Researcher: The target is a bacterial antibiotic biosynthesis monooxygenase. The site is a mostly helical surface bordered by a strand and a loop, and the binder is a nanobody.

Target sequence: MSNTVYWLLETIIKDGESENLKALMDEMVSATKENEPGAIIYDWSVSEDGKKCNILEMYKDSEAVMNHMGIFGKNYAARFMSILEIKKYVCYGNPDEKVVSALSKLGVVFMKPLGGFHR

Starting nanobody: EVKLVESGGGLVQPGGSLRLSCAASGRGPNFNGLGWYRQTPGKQRDLVAGIFKNGRISYGDSVKGRFTISRDNTKNTVYLQMNSLKPEDTAVYYCAALAWDEDEGLLGLYWGQGTQVTVSS

Predicted starting complex, target first:
Amino acid sequence: MSNTVYWLLETIIKDGESENLKALMDEMVSATKENEPGAIIYDWSVSEDGKKCNILEMYKDSEAVMNHMGIFGKNYAARFMSILEIKKYVCYGNPDEKVVSALSKLGVVFMKPLGGFHR
Amino acid sequence: EVKLVESGGGLVQPGGSLRLSCAASGRGPNFNGLGWYRQTPGKQRDLVAGIFKNGRISYGDSVKGRFTISRDNTKNTVYLQMNSLKPEDTAVYYCAALAWDEDEGLLGLYWGQGTQVTVSS
């Protein structure tokens, strides 16, 4: 039974912030790769017009999510929110009660699994 | 628990000005960010202005040059000075706070109840 939790975070890049976004992304991707073995996918993409940034994230379980959210909140949140405006945040997979509570404070919409797979 | 109380909304003519205030109380003074969003019926809340603990200030494109965000560090109060108001600025304006809870190790985004701003002749 999969315990994975994942989401696509859809954002708008604030005017004039593209270089700051690249710097933030480089730092966060590096830190996440080095320090968070439970982060399976951590993938930042920009739209063709350069105005949107989508971040695809998958965590092996809810403990990994809570660990990531703690690091994010402590080290990156102010900088992140100063550069990006979150427009859509939908959580998939099998979050536990702690993850649901934490992400609900950020306005996350939850979708229950219907079927499918990932390896 | 973070509590946010907005004030200063109302009815104003096009070209007029309003000053919104938001008093933030609760956990310590270390808000990661304070700001204003607005919402019209049937639409998502959109960023109006934000002021962050790293010193950065952000504005939504449609209000840049007309609105000014500021904060009183001694009172945990954030202000939005709105000048040159237009009918399209009509919305419910929400104060928002991004706050780190050291005891729970969680980041939270907190909202006030909103204050109506109506720009109409």

How do they meet?

Modeller: The structures are predictions, and every change in binding is computed from them rather than measured. Numbering runs sequentially along each chain, not by an antibody scheme.

The binder's CDR3 loop lies across the target's helices, around Gly70 to Ala77 and Ala102 to Leu106. CDR2 covers target Ala78, Met81 and Ser82 and reaches Glu17. The framework meets Glu85 and Lys87 in the target's strand and Lys14 and Asp15 in its loop.

Researcher: Each edit is made to the binder and compared with the baseline, the best design so far. Would Phe52Val, in CDR2, tighten or loosen the grip on the target?

Modeller: Loosen it, the model predicts. Phe52 rests against target Ala78, Met81 and Ser82. Valine may be too short to cover that patch, but the variant has no reliable structure to confirm this.

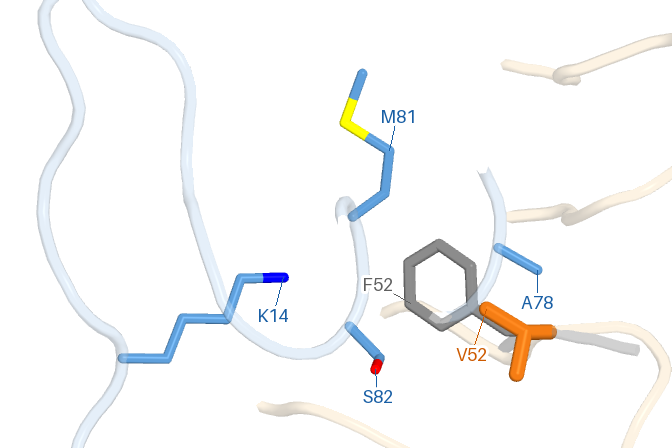
Phe52Val near target Lys14, Ala78, Met81 and Ser82, with the old side chain gray, the new one orange and target residues blue. Here and below, any dashes link polar atoms that lie close in one sampled model; the text goes by what most predictions agree on, which may be fewer bonds.

Researcher: Does Leu107Ile, in CDR3, give the target a stronger partner than the baseline?

Modeller: No, a weaker one is predicted. Leu107 sits against target Phe72, Gly73 and Ala77. Isoleucine branches closer to the backbone and may fit less comfortably, though its placement is uncertain.

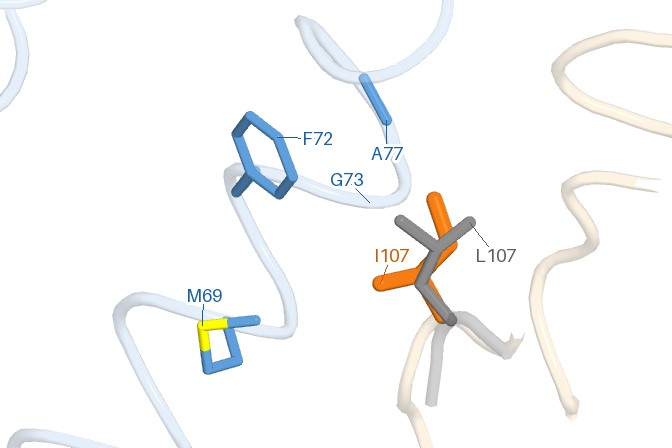
Leu107Ile near target Met69, Phe72, Gly73 and Ala77.

Researcher: Claim: the Phe52Gln variant is a better binder than the baseline. Agree or disagree?

Modeller: Disagree; it is predicted to bind far worse. The model cannot place it confidently. Presumably a flexible, polar amide is a poor substitute for a ring against target Ala78 and Met81.

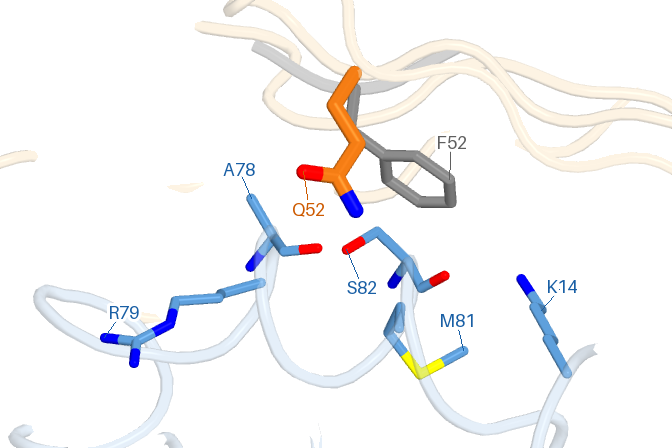
Phe52Gln laid onto the baseline's pose, near target Lys14, Ala78, Met81 and Ser82.

Researcher: Would Phe52Tyr tighten or loosen the grip?

Modeller: Tighten it greatly, by prediction, so this becomes the baseline. Tyrosine keeps the packing on target Met81 and Ser82, though not Ala78, and adds hydrogen bonds to target Lys14 and the Met81 backbone. Binder Ser58 loses its bond to the target's Ser82 backbone. The likely advantage is a ring that holds a hydroxyl within reach of polar partners.

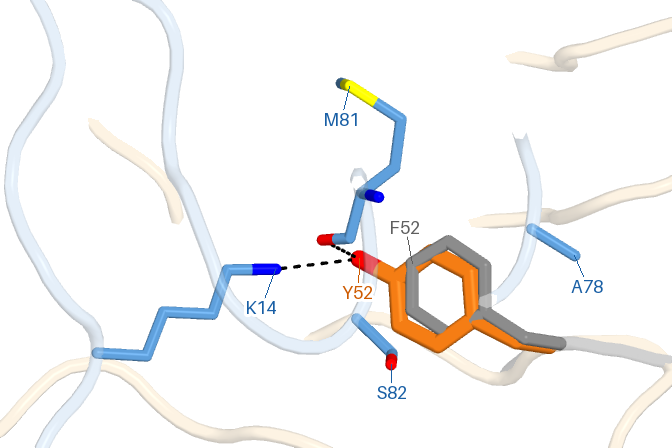
Phe52Tyr near target Lys14, Ala78, Met81 and Ser82.

Researcher: Does Trp100Phe, in CDR3, make a stronger partner?

Modeller: No, an equivalent one in the model, so Trp100 stays. Both rings lie on target Gly70, Gly73 and Lys74, and binder Ser58 regains its backbone bond to target Ser82. Glycines leave a helix face exposed, which probably suits either flat ring.

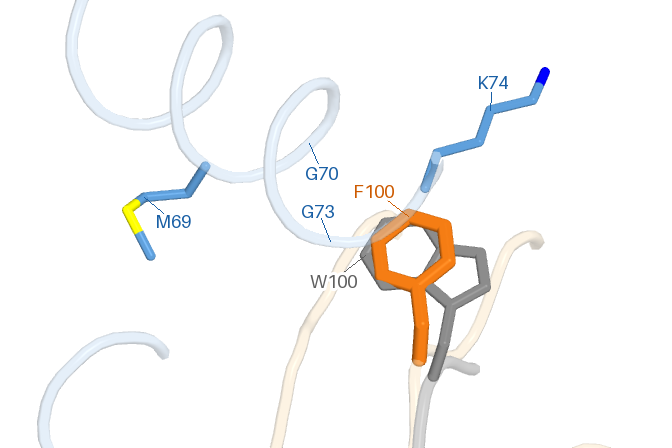
Trp100Phe near target Met69, Gly70, Gly73 and Lys74.

Researcher: Claim: Gly105Asp, also in CDR3, makes a better binder. Agree or disagree?

Modeller: Disagree; predicted binding is worse. The glycine only grazes target Gly70, and aspartate finds no lasting contact, although the bond from binder Ser58 to target Ser82 returns. The contacts don't explain the loss; the loop may need glycine's flexibility.

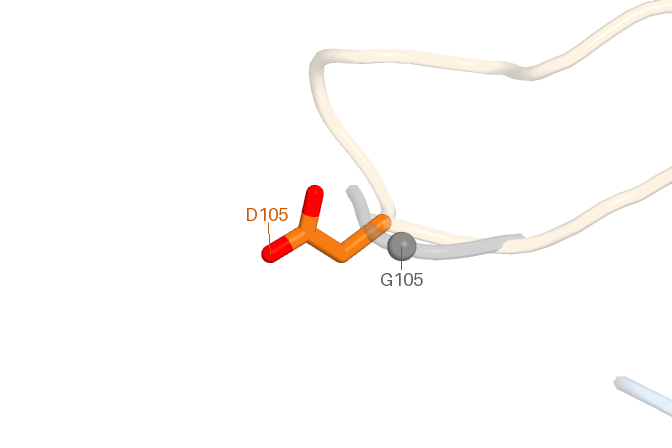
Gly105Asp, with no target residue close enough to be drawn.

Researcher: Would Tyr110Lys, at the end of CDR3, tighten or loosen the grip?

Modeller: Loosen it sharply, the model says. Tyr110 has no persistent contact with the target, and the variant has no dependable pose, so contacts offer no explanation. The ring may support the loop's own shape.

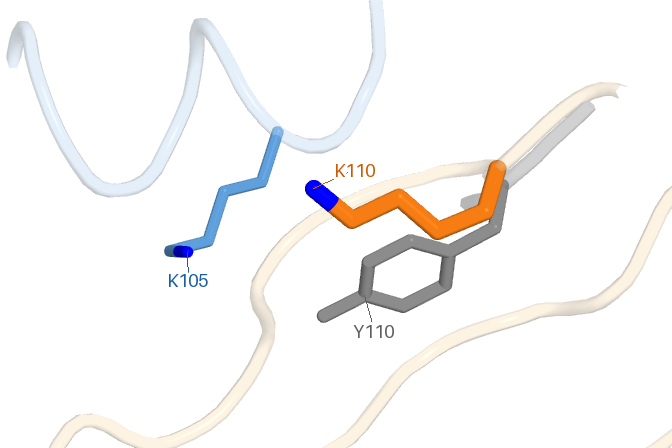
Tyr110Lys laid onto the baseline's pose, with target Lys105.

Researcher: Does Leu107Met give the target a stronger partner?

Modeller: No, a weaker one is expected. Methionine keeps contact with target Gly73 and Ala77 but loses the target's Phe72 and Leu106, which leucine reaches in this baseline. A salt bridge also appears between binder Glu104 and target Lys105. Together with the isoleucine trial, this suggests that leucine's shape matters beyond its hydrophobicity.

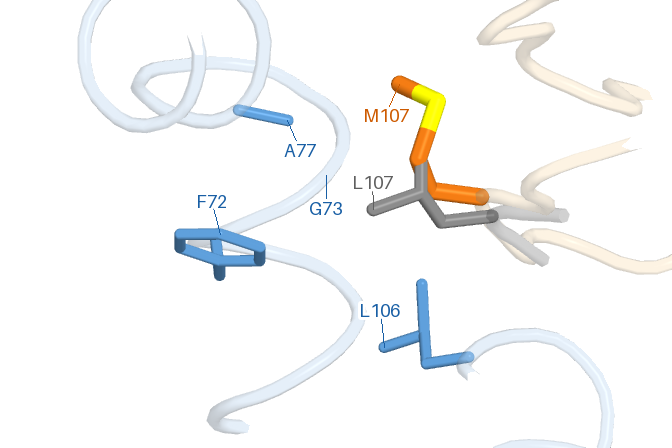
Leu107Met near target Phe72, Gly73, Ala77 and Leu106.

Researcher: Claim: Arg56Tyr, in CDR2, improves on the baseline. Agree or disagree?

Modeller: Disagree; computed binding is far worse. Arg56 forms a salt bridge with target Glu17 and leans on Ser82. The variant cannot be placed reliably, so the cause is unclear, but a bulky, rigid ring may not fit here.

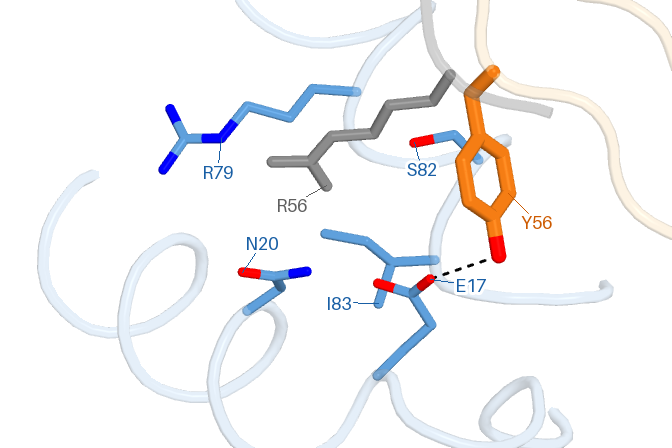
Arg56Tyr near target Glu17, Asn20, Arg79, Ser82 and Ile83.

Researcher: Would Tyr52Ile tighten or loosen the grip?

Modeller: Loosen it greatly, by prediction. No trustworthy pose emerges, but isoleucine's side chain cannot supply tyrosine's hydrogen bonds to target Lys14 and the Met81 backbone. Losing both hydroxyl and ring is the likely cost.

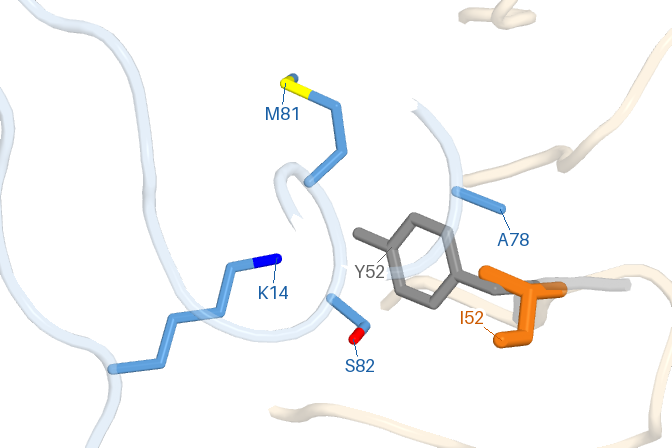
Tyr52Ile laid onto the baseline's pose, near target Lys14, Ala78, Met81 and Ser82.

Researcher: Does Gly108Tyr, in CDR3, make a stronger partner?

Modeller: Yes, a far stronger one in the model, and it joins Tyr52 in the baseline. Glycine only brushes target Lys105 and Leu106, whereas tyrosine settles against that lysine. Lysine's long hydrocarbon stem is a good surface for a ring, so the gain plausibly comes from covering more of it.

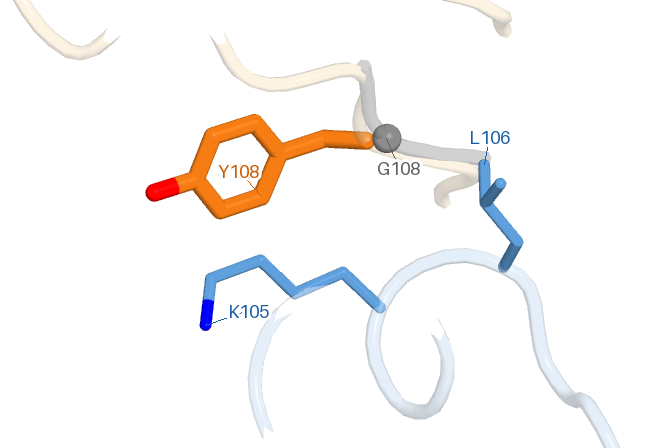
Gly108Tyr near target Lys105 and Leu106.

Researcher: Claim: the Tyr52Val variant binds better than this baseline. Agree or disagree?

Modeller: Disagree; it is expected to bind far worse. Valine touches target Ala78 and Ser82, but the packing on Met81 and the hydrogen bonds to Lys14 and the Met81 backbone vanish. It seems to lack both the reach and the polar tip.

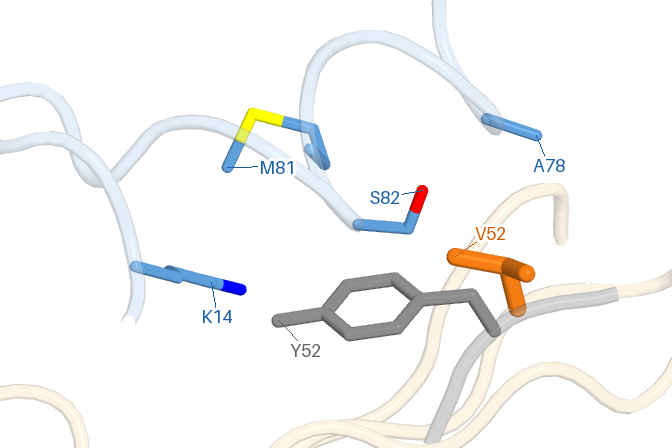
Tyr52Val near target Lys14, Ala78, Met81 and Ser82.

Researcher: Would Trp100Met tighten or loosen the grip?

Modeller: Loosen it a great deal, as modelled. Methionine keeps target Gly73 but gives up Gly70 and Lys74. Other contacts shift too: binder Leu106, for example, leaves target Lys105 and meets Met66. A slender chain probably cannot cover this helix face as a ring does.

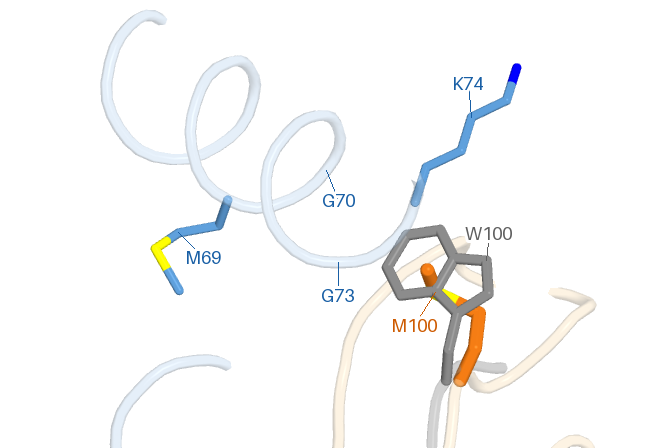
Trp100Met near target Met69, Gly70, Gly73 and Lys74.

Researcher: Does Asn32Lys, in CDR1, give the target a stronger partner?

Modeller: Yes, a stronger one is predicted, and the baseline now carries Lys32 too. Asparagine rests only on target Ala78. Lysine also reaches Ala77 and hydrogen-bonds to the target backbone at Gly73 and Lys74, while binder Leu107 loses touch with target Leu106. The longer side chain appears to help by reaching further along the helix.

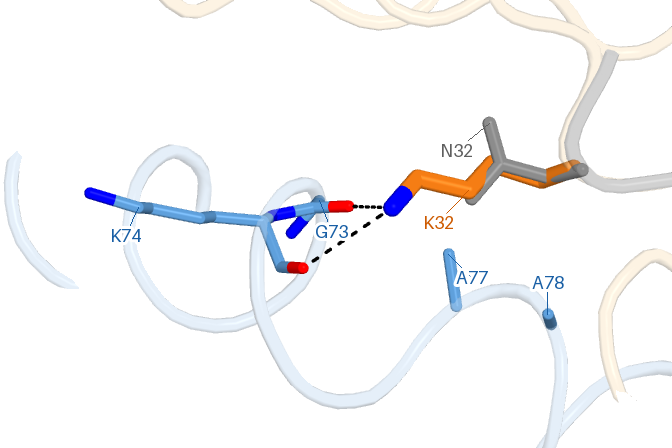
Asn32Lys near target Gly73, Lys74, Ala77 and Ala78.

Researcher: Claim: Trp100Asp makes a better binder. Agree or disagree?

Modeller: Disagree; modelled binding is worse. Aspartate holds none of the ring's contacts with target Gly70, Gly73 and Lys74. Binder Glu102 loses its salt bridge to target Lys74, and binder Lys32 lets go of Lys74 and Ala77, although the binder's Leu106 and Leu107 gain some packing. A short, charged group seems ill suited to lying flat on this helix.

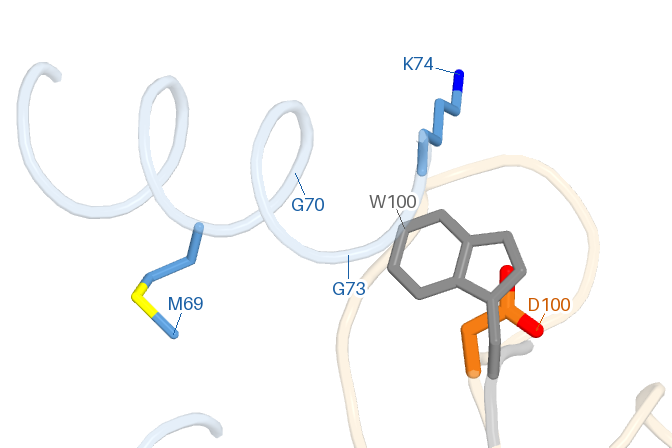
Trp100Asp near target Met69, Gly70, Gly73 and Lys74.

Researcher: Would Lys32Gln tighten or loosen the grip?

Modeller: Likely neither, by prediction, so Lys32 stays. Glutamine still covers target Ala77 and Ala78, but the backbone hydrogen bonds go, as does the salt bridge from binder Glu102 to target Lys74. That suggests reach and packing matter more here than charge or those bonds.

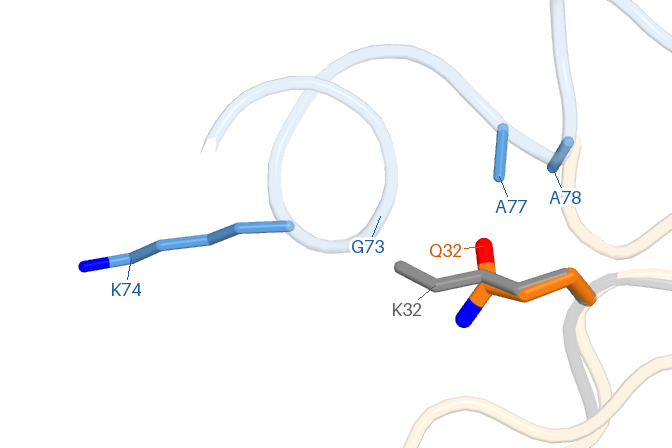
Lys32Gln near target Gly73, Lys74, Ala77 and Ala78.

Researcher: Does Tyr52Leu make a stronger partner?

Modeller: No, a far weaker one is predicted. Leucine retains target Ser82 but loses the Met81 packing and the Lys14 hydrogen bond. Among other shifts, binder Lys32 slips off target Gly73 and Ala77, and target Ser82 bonds to binder Arg56 instead of Asn54. Hydrophobic bulk alone apparently cannot replace tyrosine.

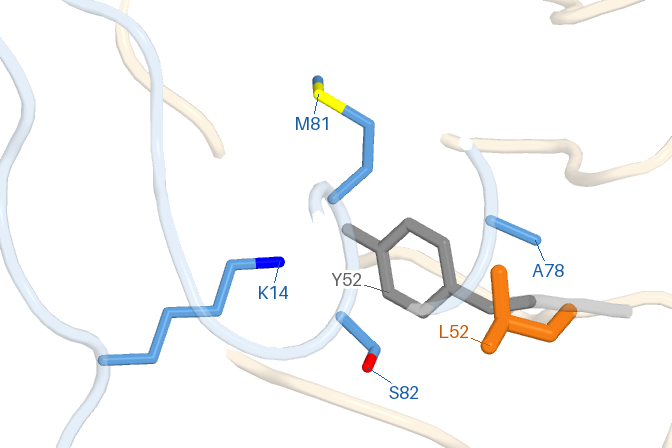
Tyr52Leu near target Lys14, Ala78, Met81 and Ser82.

Researcher: Claim: the Arg56Ala variant binds better than the baseline. Agree or disagree?

Modeller: Disagree; predicted binding is about equal, and Arg56 stays. Alanine gives up the salt bridge to target Glu17 and scarcely reaches Ser82, while binder Leu106 parts from target Ala102. The bridge therefore seems dispensable, which points to tyrosine's bulk as the trouble in Arg56Tyr.

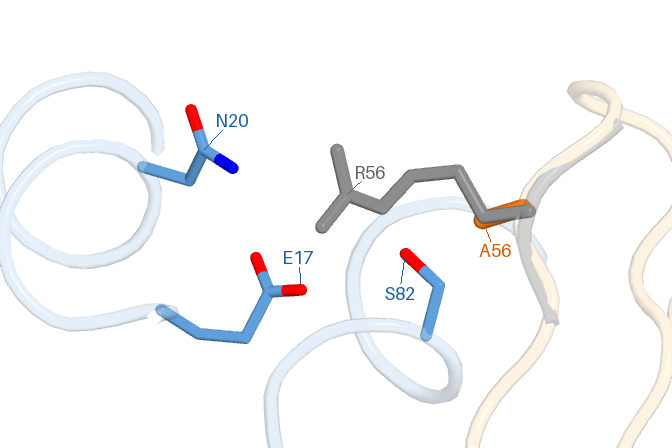
Arg56Ala near target Glu17, Asn20 and Ser82.

Researcher: Which design is best overall?

Modeller: The one carrying Asn32Lys, Phe52Tyr and Gly108Tyr. It is predicted to bind far better than the start, and its interface is modelled with confidence.

Final nanobody: EVKLVESGGGLVQPGGSLRLSCAASGRGPNFKGLGWYRQTPGKQRDLVAGIYKNGRISYGDSVKGRFTISRDNTKNTVYLQMNSLKPEDTAVYYCAALAWDEDEGLLYLYWGQGTQVTVSS

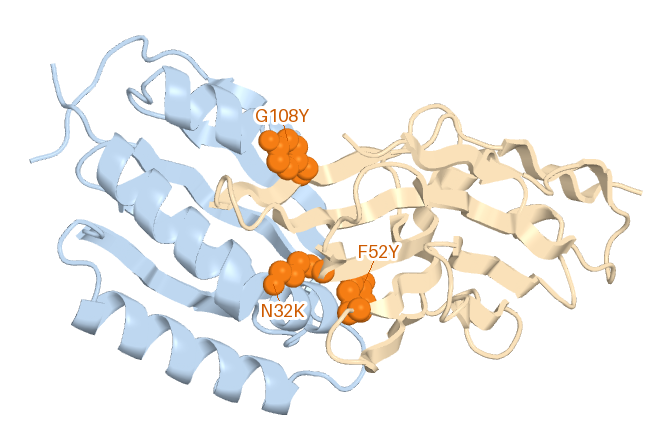
The whole final complex, with the target pale blue, the binder pale orange and the side chains that differ from the start as orange spheres.

Researcher: What does this target want from a binder?

Modeller: The predictions favor aromatic rings against its helices. Binder position 52 does best with tyrosine, which lies on target Met81 and Ser82 and bonds to Lys14. Position 100 takes tryptophan or phenylalanine over target Gly70 and Gly73, and tyrosine at 108 covers target Lys105. Position 107 prefers leucine against target Phe72, while 32 favors a side chain long enough to reach target Ala77, either lysine or glutamine. The framework contacts with the target's strand and loop persist, but no trial tests them.

The predictions argue against aliphatic residues or glutamine at binder position 52, methionine or aspartate at 100, and isoleucine or methionine at 107. Position 56 tolerates arginine or alanine, but not tyrosine. They also favor keeping the binder's Gly105 and Tyr110 over the charged replacements tried, even though neither makes much contact with the target.